Engineer: The target is a bacterial universal stress protein, with this sequence: MSKTAIVVGLDGSEAGARALAFAKDRARMIGECSITICYVIEWSPFSFQTPEENEQRHKRREEELKLAHERVIDPAVSAAHADGFEVTGVVRHGDAADILDDIAKAQGASQIVVGRVGVRGLKERLFGGVTGRLVATASVPVTIIP

The starting minibinder is: SSSSHKYFIATAYKKGKKVYVHLVYDKKNSPEQVQEYRDWLIELLNDAGIKNYTITLEEGDLELLQ

Computed backbone of the complex, before any changes:
Amino acid sequence: MSKTAIVVGLDGSEAGARALAFAKDRARMIGECSITICYVIEWSPFSFQTPEENEQRHKRREEELKLAHERVIDPAVSAAHADGFEVTGVVRHGDAADILDDIAKAQGASQIVVGRVGVRGLKERLFGGVTGRLVATASVPVTIIP
Amino acid sequence: SSSSHKYFIATAYKKGKKVYVHLVYDKKNSPEQVQEYRDWLIELLNDAGIKNYTITLEEGDLELLQ
Repeated sequence: MSKTAIVVGLDGSEAGARALAFAKDRARMIGECSITICYVIEWSPFSFQTPEENEQRHKRREEELKLAHERVIDPAVSAAHADGFEVTGVVRHGDAADILDDIAKAQGASQIVVGRVGVRGLKERLFGGVTGRLVATASVPVTIIP
Repeated sequence: SSSSHKYFIATAYKKGKKVYVHLVYDKKNSPEQVQEYRDWLIELLNDAGIKNYTITLEEGDLELLQ
């Protein structure tokens, strides 16, 4: 018997928190449902840098991962565990749409949940336009929470 | 606080080459709020290069639609 799985994309904003709250409500109604919360740090590949620039970028990525765990993922996972949810947290660098879809496929998730972010015209996306890329490419339904 | 999704839920999925977006909104929304979110969805789809889509709007009680 397969267990239902939901993937949530987080960005540290209130919109991401609303997406997680929705996923928790769905998981509670389902009863046997896992939640994976994923914070994706988008990073442009840059293939023509000096070794020194590459080392500095590697160190920044490591710092970003640590901060994302400490400030976003670990608190969210801890709070969800205290509320009785089955939750796993991950942080990744890369294309957020690809990574969220990869996680959803690996877990057989029934949906990807993301928040609507920003103001009209400028800051209206999770992970810099991820929502549009998700809708265009995701292998499962994408639920958008305002 | 935990009440953030009660006004709108949009679910997008693909079937074949067409994208379907189901926008469910609560009666507490003004017509202007509903139009703003619908315009945002259209802008989202256009920016993503999605030209073959349908947006279906449904008014409902979001707490009862689960």

Analyst: All structures and binding effects here are computed, not measured, and may be mistaken.

Engineer: What does L45K, in the binder's first helix, do?

Analyst: Predicted affinity decreases sharply. L45 only grazes the target's V135, and lysine makes no lasting contact. The binder shifts, losing its first strand's contacts with target F22, I144 and P146 while Y20 pairs with target V142. The leucine may therefore support the binder's own fold, where a charge would fit poorly.

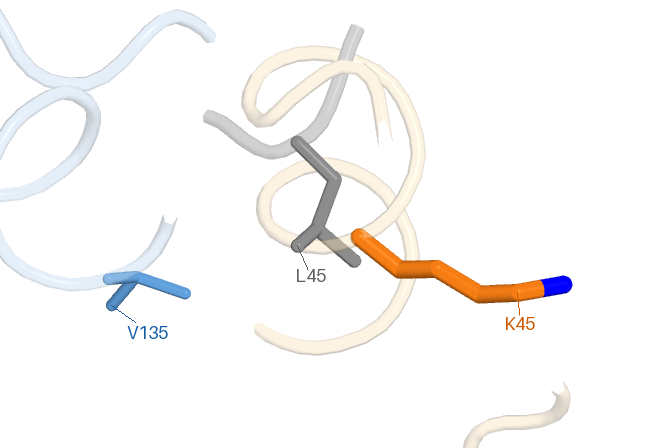
L45K is shown with target V135, with the old side chain gray, the new one orange and target residues blue. Throughout, dashed lines are the polar contacts of just the one model drawn; the discussion ignores those that don't recur across predictions.

Engineer: What about W40A with L41A, in the same helix?

Analyst: There is a large decrease in predicted affinity, and no reliable placement of the binder emerges. W40 lies against target R116 and I144, while L41 just brushes I144. Two alanines probably remove too much nonpolar surface, though their effects can't be separated.

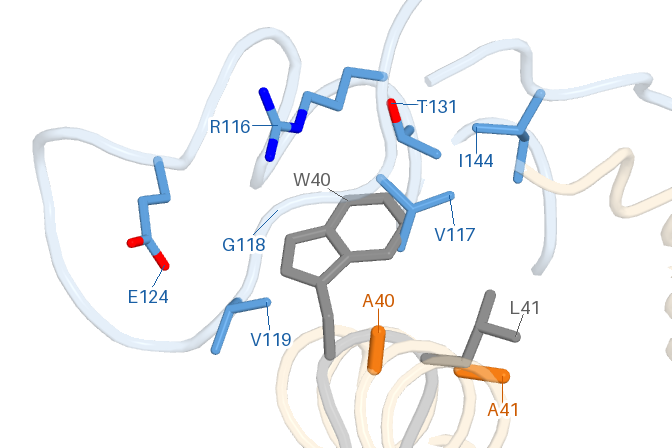
W40A and L41A appear with target R116, V117, G118, V119, E124, T131 and I144.

Engineer: And E36K together with E43S, also on that helix?

Analyst: Predicted affinity is essentially unchanged, so the starting design remains the incumbent. Binder position 36 loses its salt bridge to target R116, and binder Y37 comes off that arginine too. Neither residue at 43 holds a contact. The salt bridge seems dispensable, even with the charge reversed.

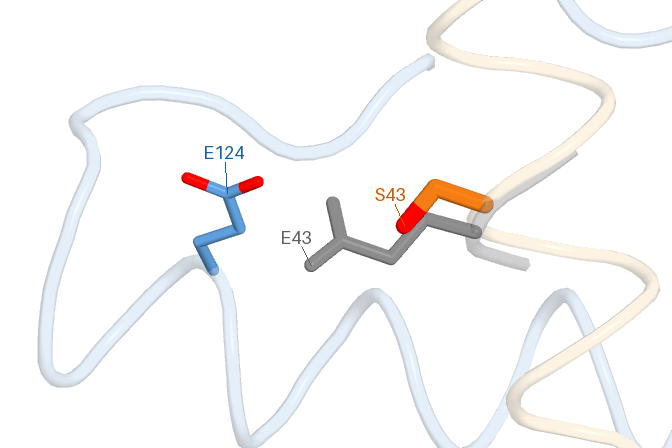
E43S is drawn with target E124.

Engineer: Suppose E36K is paired with K28D, in a binder loop.

Analyst: Then predicted affinity decreases. Position 28 has no stable target contact before or after, and the R116 salt bridge goes again. The binder also shifts, giving up its first strand's hold on target F22, I144 and P146. Since E36K was tolerated beside E43S, I suspect K28D or the combination, but the local contacts don't explain the shift.

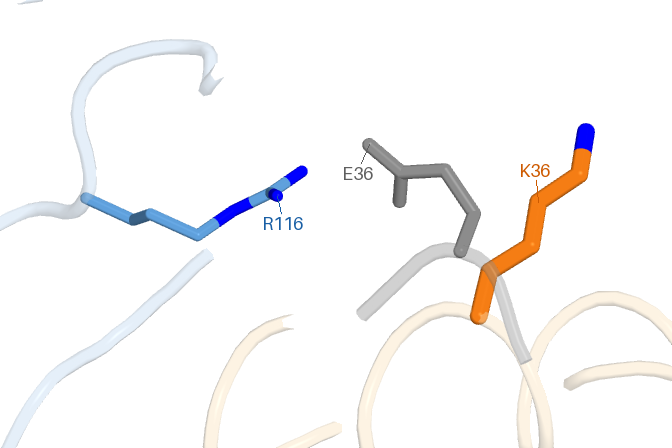
This view shows E36K and target R116.

Engineer: How does the helix mutant with W40D and A48L fare?

Analyst: Predicted affinity decreases greatly, leaving no trustworthy bound arrangement. Aspartate replaces the broad ring that covered target R116 and I144 with a small charged group. Leucine adds bulk where A48 sits against target G132. Either could be harmful, although both mutants that remove W40 fare badly.

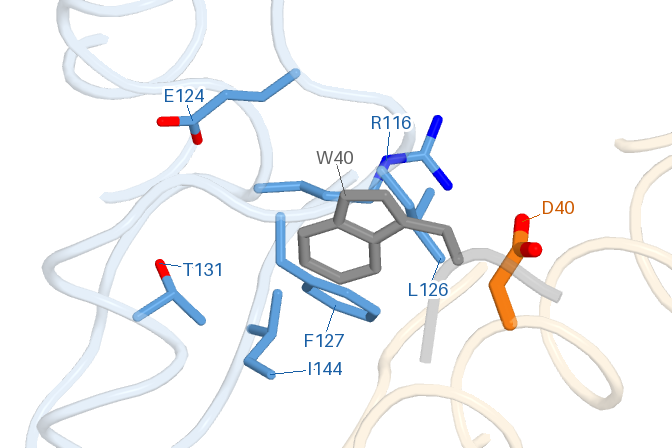
W40D is shown among target R116, E124, L126, F127, T131 and I144.

Engineer: What about A12L in the first strand, with I50M in a loop?

Analyst: That brings a decrease in predicted affinity. L12 keeps alanine's contact with target V135 and its backbone hydrogen bond to V142, and also reaches I144. M50 meets target V135 and A136 as isoleucine did. However, binder Y37 leaves target R116, and binder L44 leaves G132. The new side chains may nudge the helix away, offsetting the added contact.

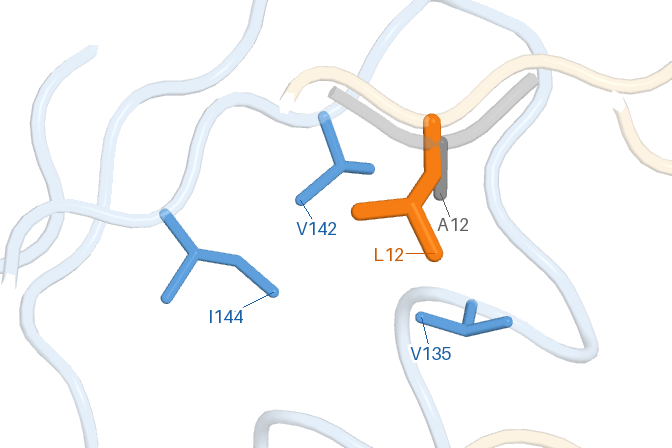
A12L appears beside target V135, V142 and I144.

Engineer: What does E36D do alone?

Analyst: Predicted affinity holds about level. Aspartate keeps the charge but is shorter, and the salt bridge to target R116 disappears, along with binder Y37's contact there. This again suggests the bridge adds little, perhaps because water competes for exposed charges.

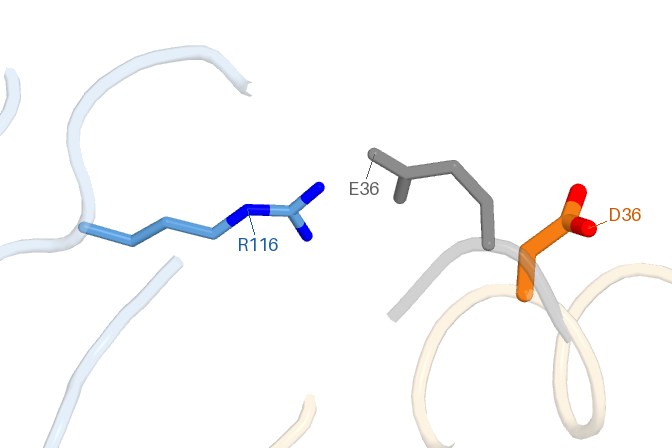
E36D is drawn with target R116.

Engineer: And E36A with L44I, further along the helix?

Analyst: For this pair, predicted affinity decreases. Alanine can't bridge to target R116, but that loss was tolerated before. L44 rests against target T131 and G132, whereas isoleucine keeps only T131. Its branching near the backbone may fit the target's helix less well, making L44I the likelier cause, though it isn't isolated.

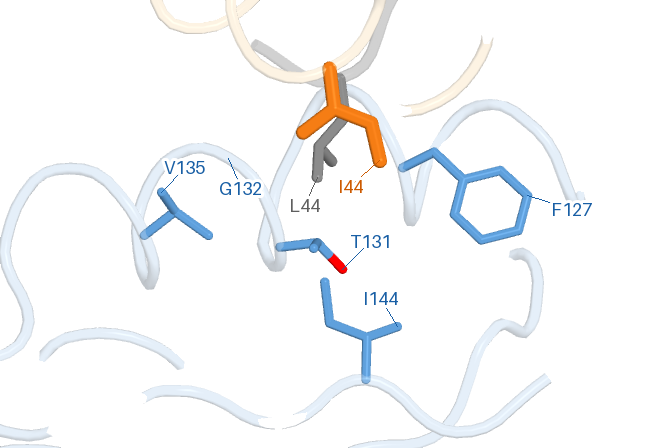
L44I is shown with target F127, T131, G132, V135 and I144.

Engineer: What happens with the same exchange at 41, L41I?

Analyst: Predicted affinity hardly moves. The faint contact with target I144 vanishes, binder W40 gains target F127, and binder Y37 loses R116. Position 41 seems peripheral enough to accept a similar nonpolar side chain. The starting design is still the incumbent.

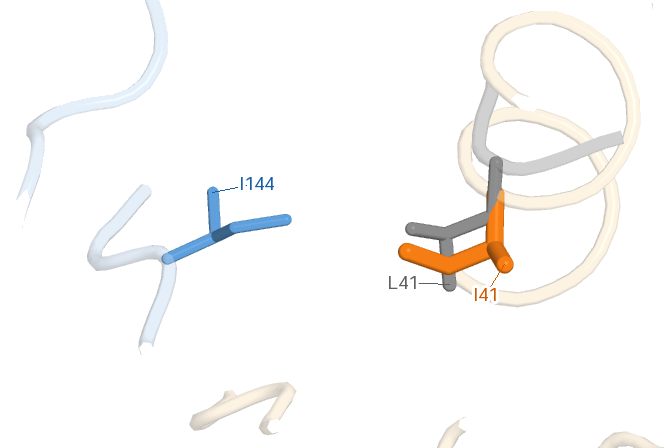
L41I appears next to target I144.

Engineer: How about A48G, in that helix too?

Analyst: Predicted affinity decreases. Alanine's methyl group nestles against target G132, while glycine only skims A136. The binder shifts, and its first strand loses target F22, I144 and P146. The methyl probably fills the space left by the target's glycine, and a glycine in the binder may also loosen its helix.

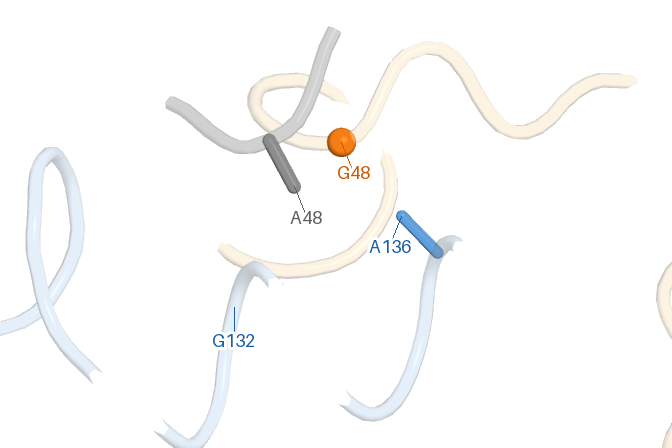
A48G is drawn with target G132 and A136.

Engineer: What comes of A10R in the first strand, plus E36I?

Analyst: A steep decrease in predicted affinity, with no dependable model of the complex. A10 forms a backbone hydrogen bond with target I144, pairing binder strand with target strand. Arginine could in principle keep that bond, but its long, charged side chain may not fit. Other substitutions at 36 were tolerated, so I lean toward A10R as the cause, without excluding E36I.

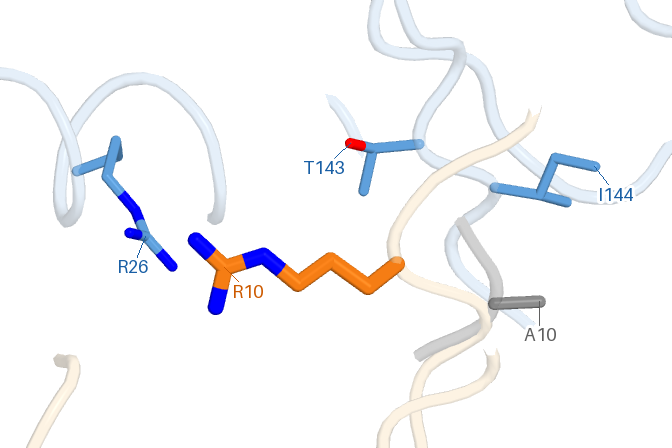
A10R is shown with target R26, T143 and I144.

Engineer: And H5Y, in the loop near the binder's N-terminus?

Analyst: Predicted affinity increases, and this mutant becomes the incumbent. Histidine has only a glancing contact with target I145. Tyrosine settles against A21, F22 and I145 and hydrogen-bonds to D25. Its larger ring appears to suit this nonpolar patch between a target helix and strand, with a polar partner nearby for its hydroxyl.

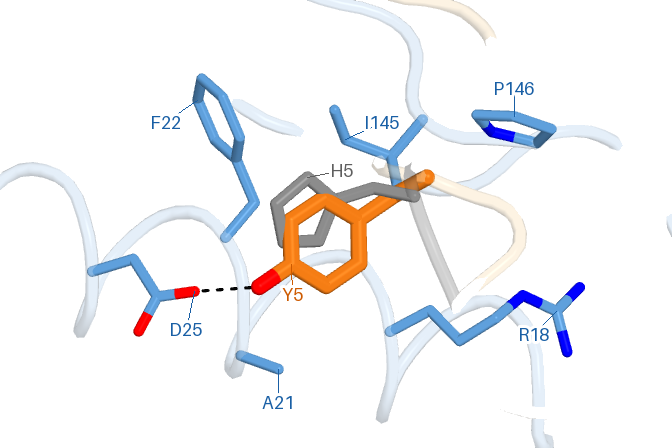
H5Y appears among target R18, A21, F22, D25, I145 and P146.

Engineer: With Y5 in place, what does Y37H do in the helix?

Analyst: It leaves predicted affinity much the same. Y37 touches target R116 and P146 and hydrogen-bonds to the backbone of I144. Histidine sustains none of this, and binder Y5 loses target F22 as well. The contacts don't explain why so little changes. The incumbent keeps Y37.

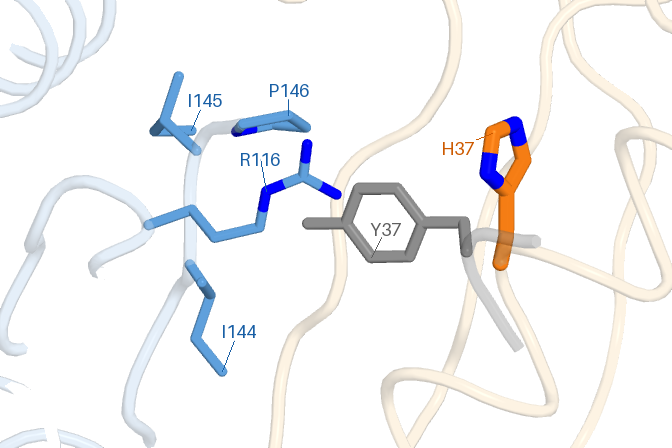
Y37H is drawn with target R116, I144, I145 and P146.

Engineer: What about E43K and D47N, a helical turn apart?

Analyst: Together they increase predicted affinity, and both enter the incumbent. E43 has no persistent contact, and D47 only brushes target F127. Now K43 leans on target L126, and N47 on L126 and F127. Elsewhere, binder S4 gains a hydrogen bond to target R18, while binder F8 slips from P146. Removing two negative charges may let the helix approach this nonpolar loop, with lysine's hydrocarbon stem supplying contact. Neither substitution can take the credit alone.

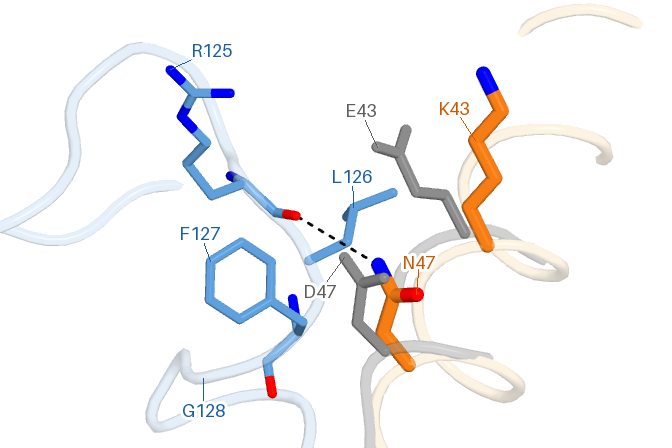
D47N and E43K are shown with target R125, L126, F127 and G128.

Engineer: How does I9F, in the first strand, compare with that incumbent?

Analyst: Predicted affinity shows no real change, so it isn't kept. Phenylalanine retains isoleucine's contact with target F22 and adds T143. Binder F8 regains P146, E36 bridges to R116, and Y37 bonds to the I144 backbone. But the hydrogen bonds from binder S4 to target R18 and from Y5 to D25 are lost, so gains and losses may cancel.

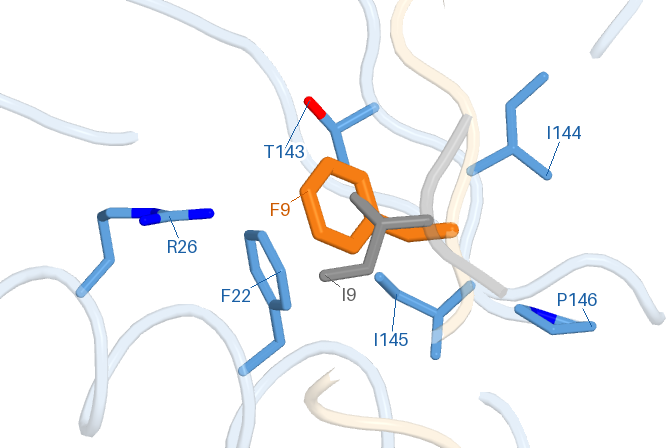
I9F appears with target F22, R26, T143, I144, I145 and P146.

Engineer: And I9F combined with its neighbor, F8M?

Analyst: This time predicted affinity increases, giving a new incumbent with both substitutions. F8 was scarcely reaching target P146, whereas methionine fits against it. F9 again meets F22 and T143, and the E36 and Y37 bonds return. Since I9F alone was neutral, F8M appears to make the difference, perhaps through its flexibility, though it may need F9 beside it.

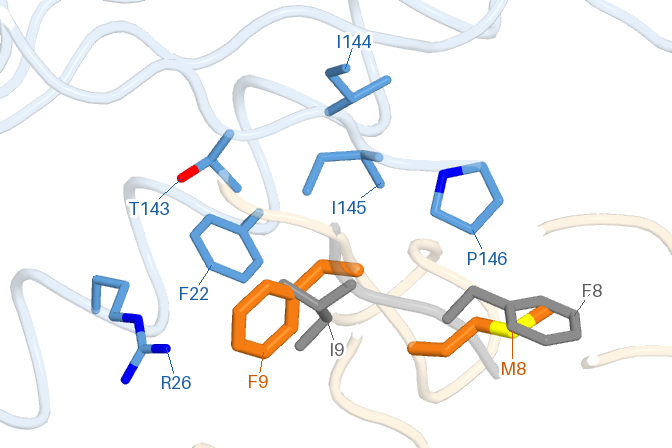
I9F and F8M are drawn with target F22, R26, T143, I144, I145 and P146.

Engineer: What about S2R near the N-terminus, with L44Q in the helix?

Analyst: Predicted affinity decreases by a wide margin. Position 2 has no regular target contact as either residue. Glutamine gives up leucine's fit against target T131 and G132, only grazing G132 and V135, and the binder adopts a different placement. A polar amide probably suits this snug site poorly, though S2R could contribute.

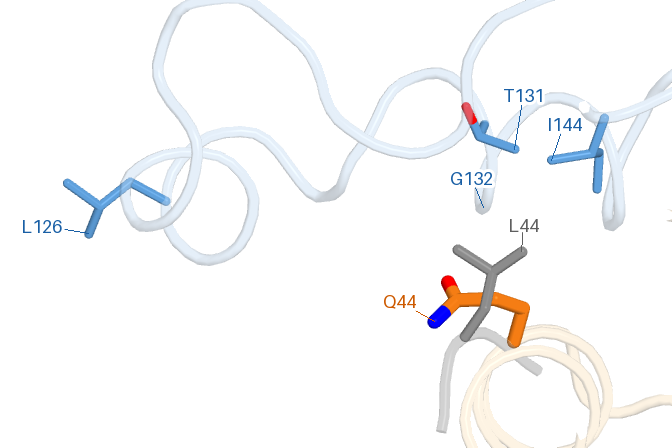
L44Q is shown with target L126, T131, G132 and I144.

Engineer: Which design is best overall?

Analyst: The one carrying H5Y, F8M, I9F, E43K and D47N. Its predicted affinity is far above the starting design's, and its interface is modelled with confidence: SSSSYKYMFATAYKKGKKVYVHLVYDKKNSPEQVQEYRDWLIKLLNNAGIKNYTITLEEGDLELLQ

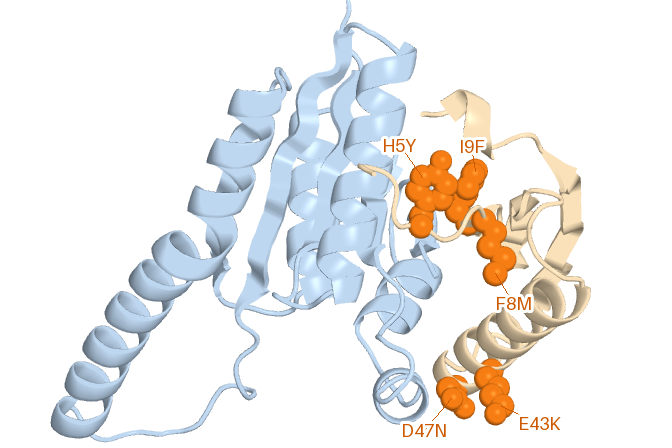
The whole final complex shows the target in pale blue, the binder in pale orange and side chains that differ from the start as orange spheres.

Engineer: So what does this target want from a binder?

Analyst: The predictions favor a strand paired with the target's V142 to I144 edge, through the backbones of binder A10 and A12, with T11 hydrogen-bonding to target T143. Small side chains look safest at 10 and 12. Nearby, they favor tyrosine at 5 against target F22 and I145, and methionine at 8 against P146, together with phenylalanine at 9.

On the binder's helix, they favor tryptophan at 40 over target R116 and I144, leucine at 44 against T131 and G132, and alanine at 48 against G132, with I50 just beyond covering V135 and A136. Lysine at 43 and asparagine at 47, as a pair, suit the target's L126 loop better than two acids do. The E36 salt bridge and Y37's contacts seem less important.

They argue against lysine at 45 and glycine at 48. Less certainly, because these came in pairs, avoid shrinking W40, enlarging A10, A12 or A48, and replacing L44 with isoleucine or a polar residue.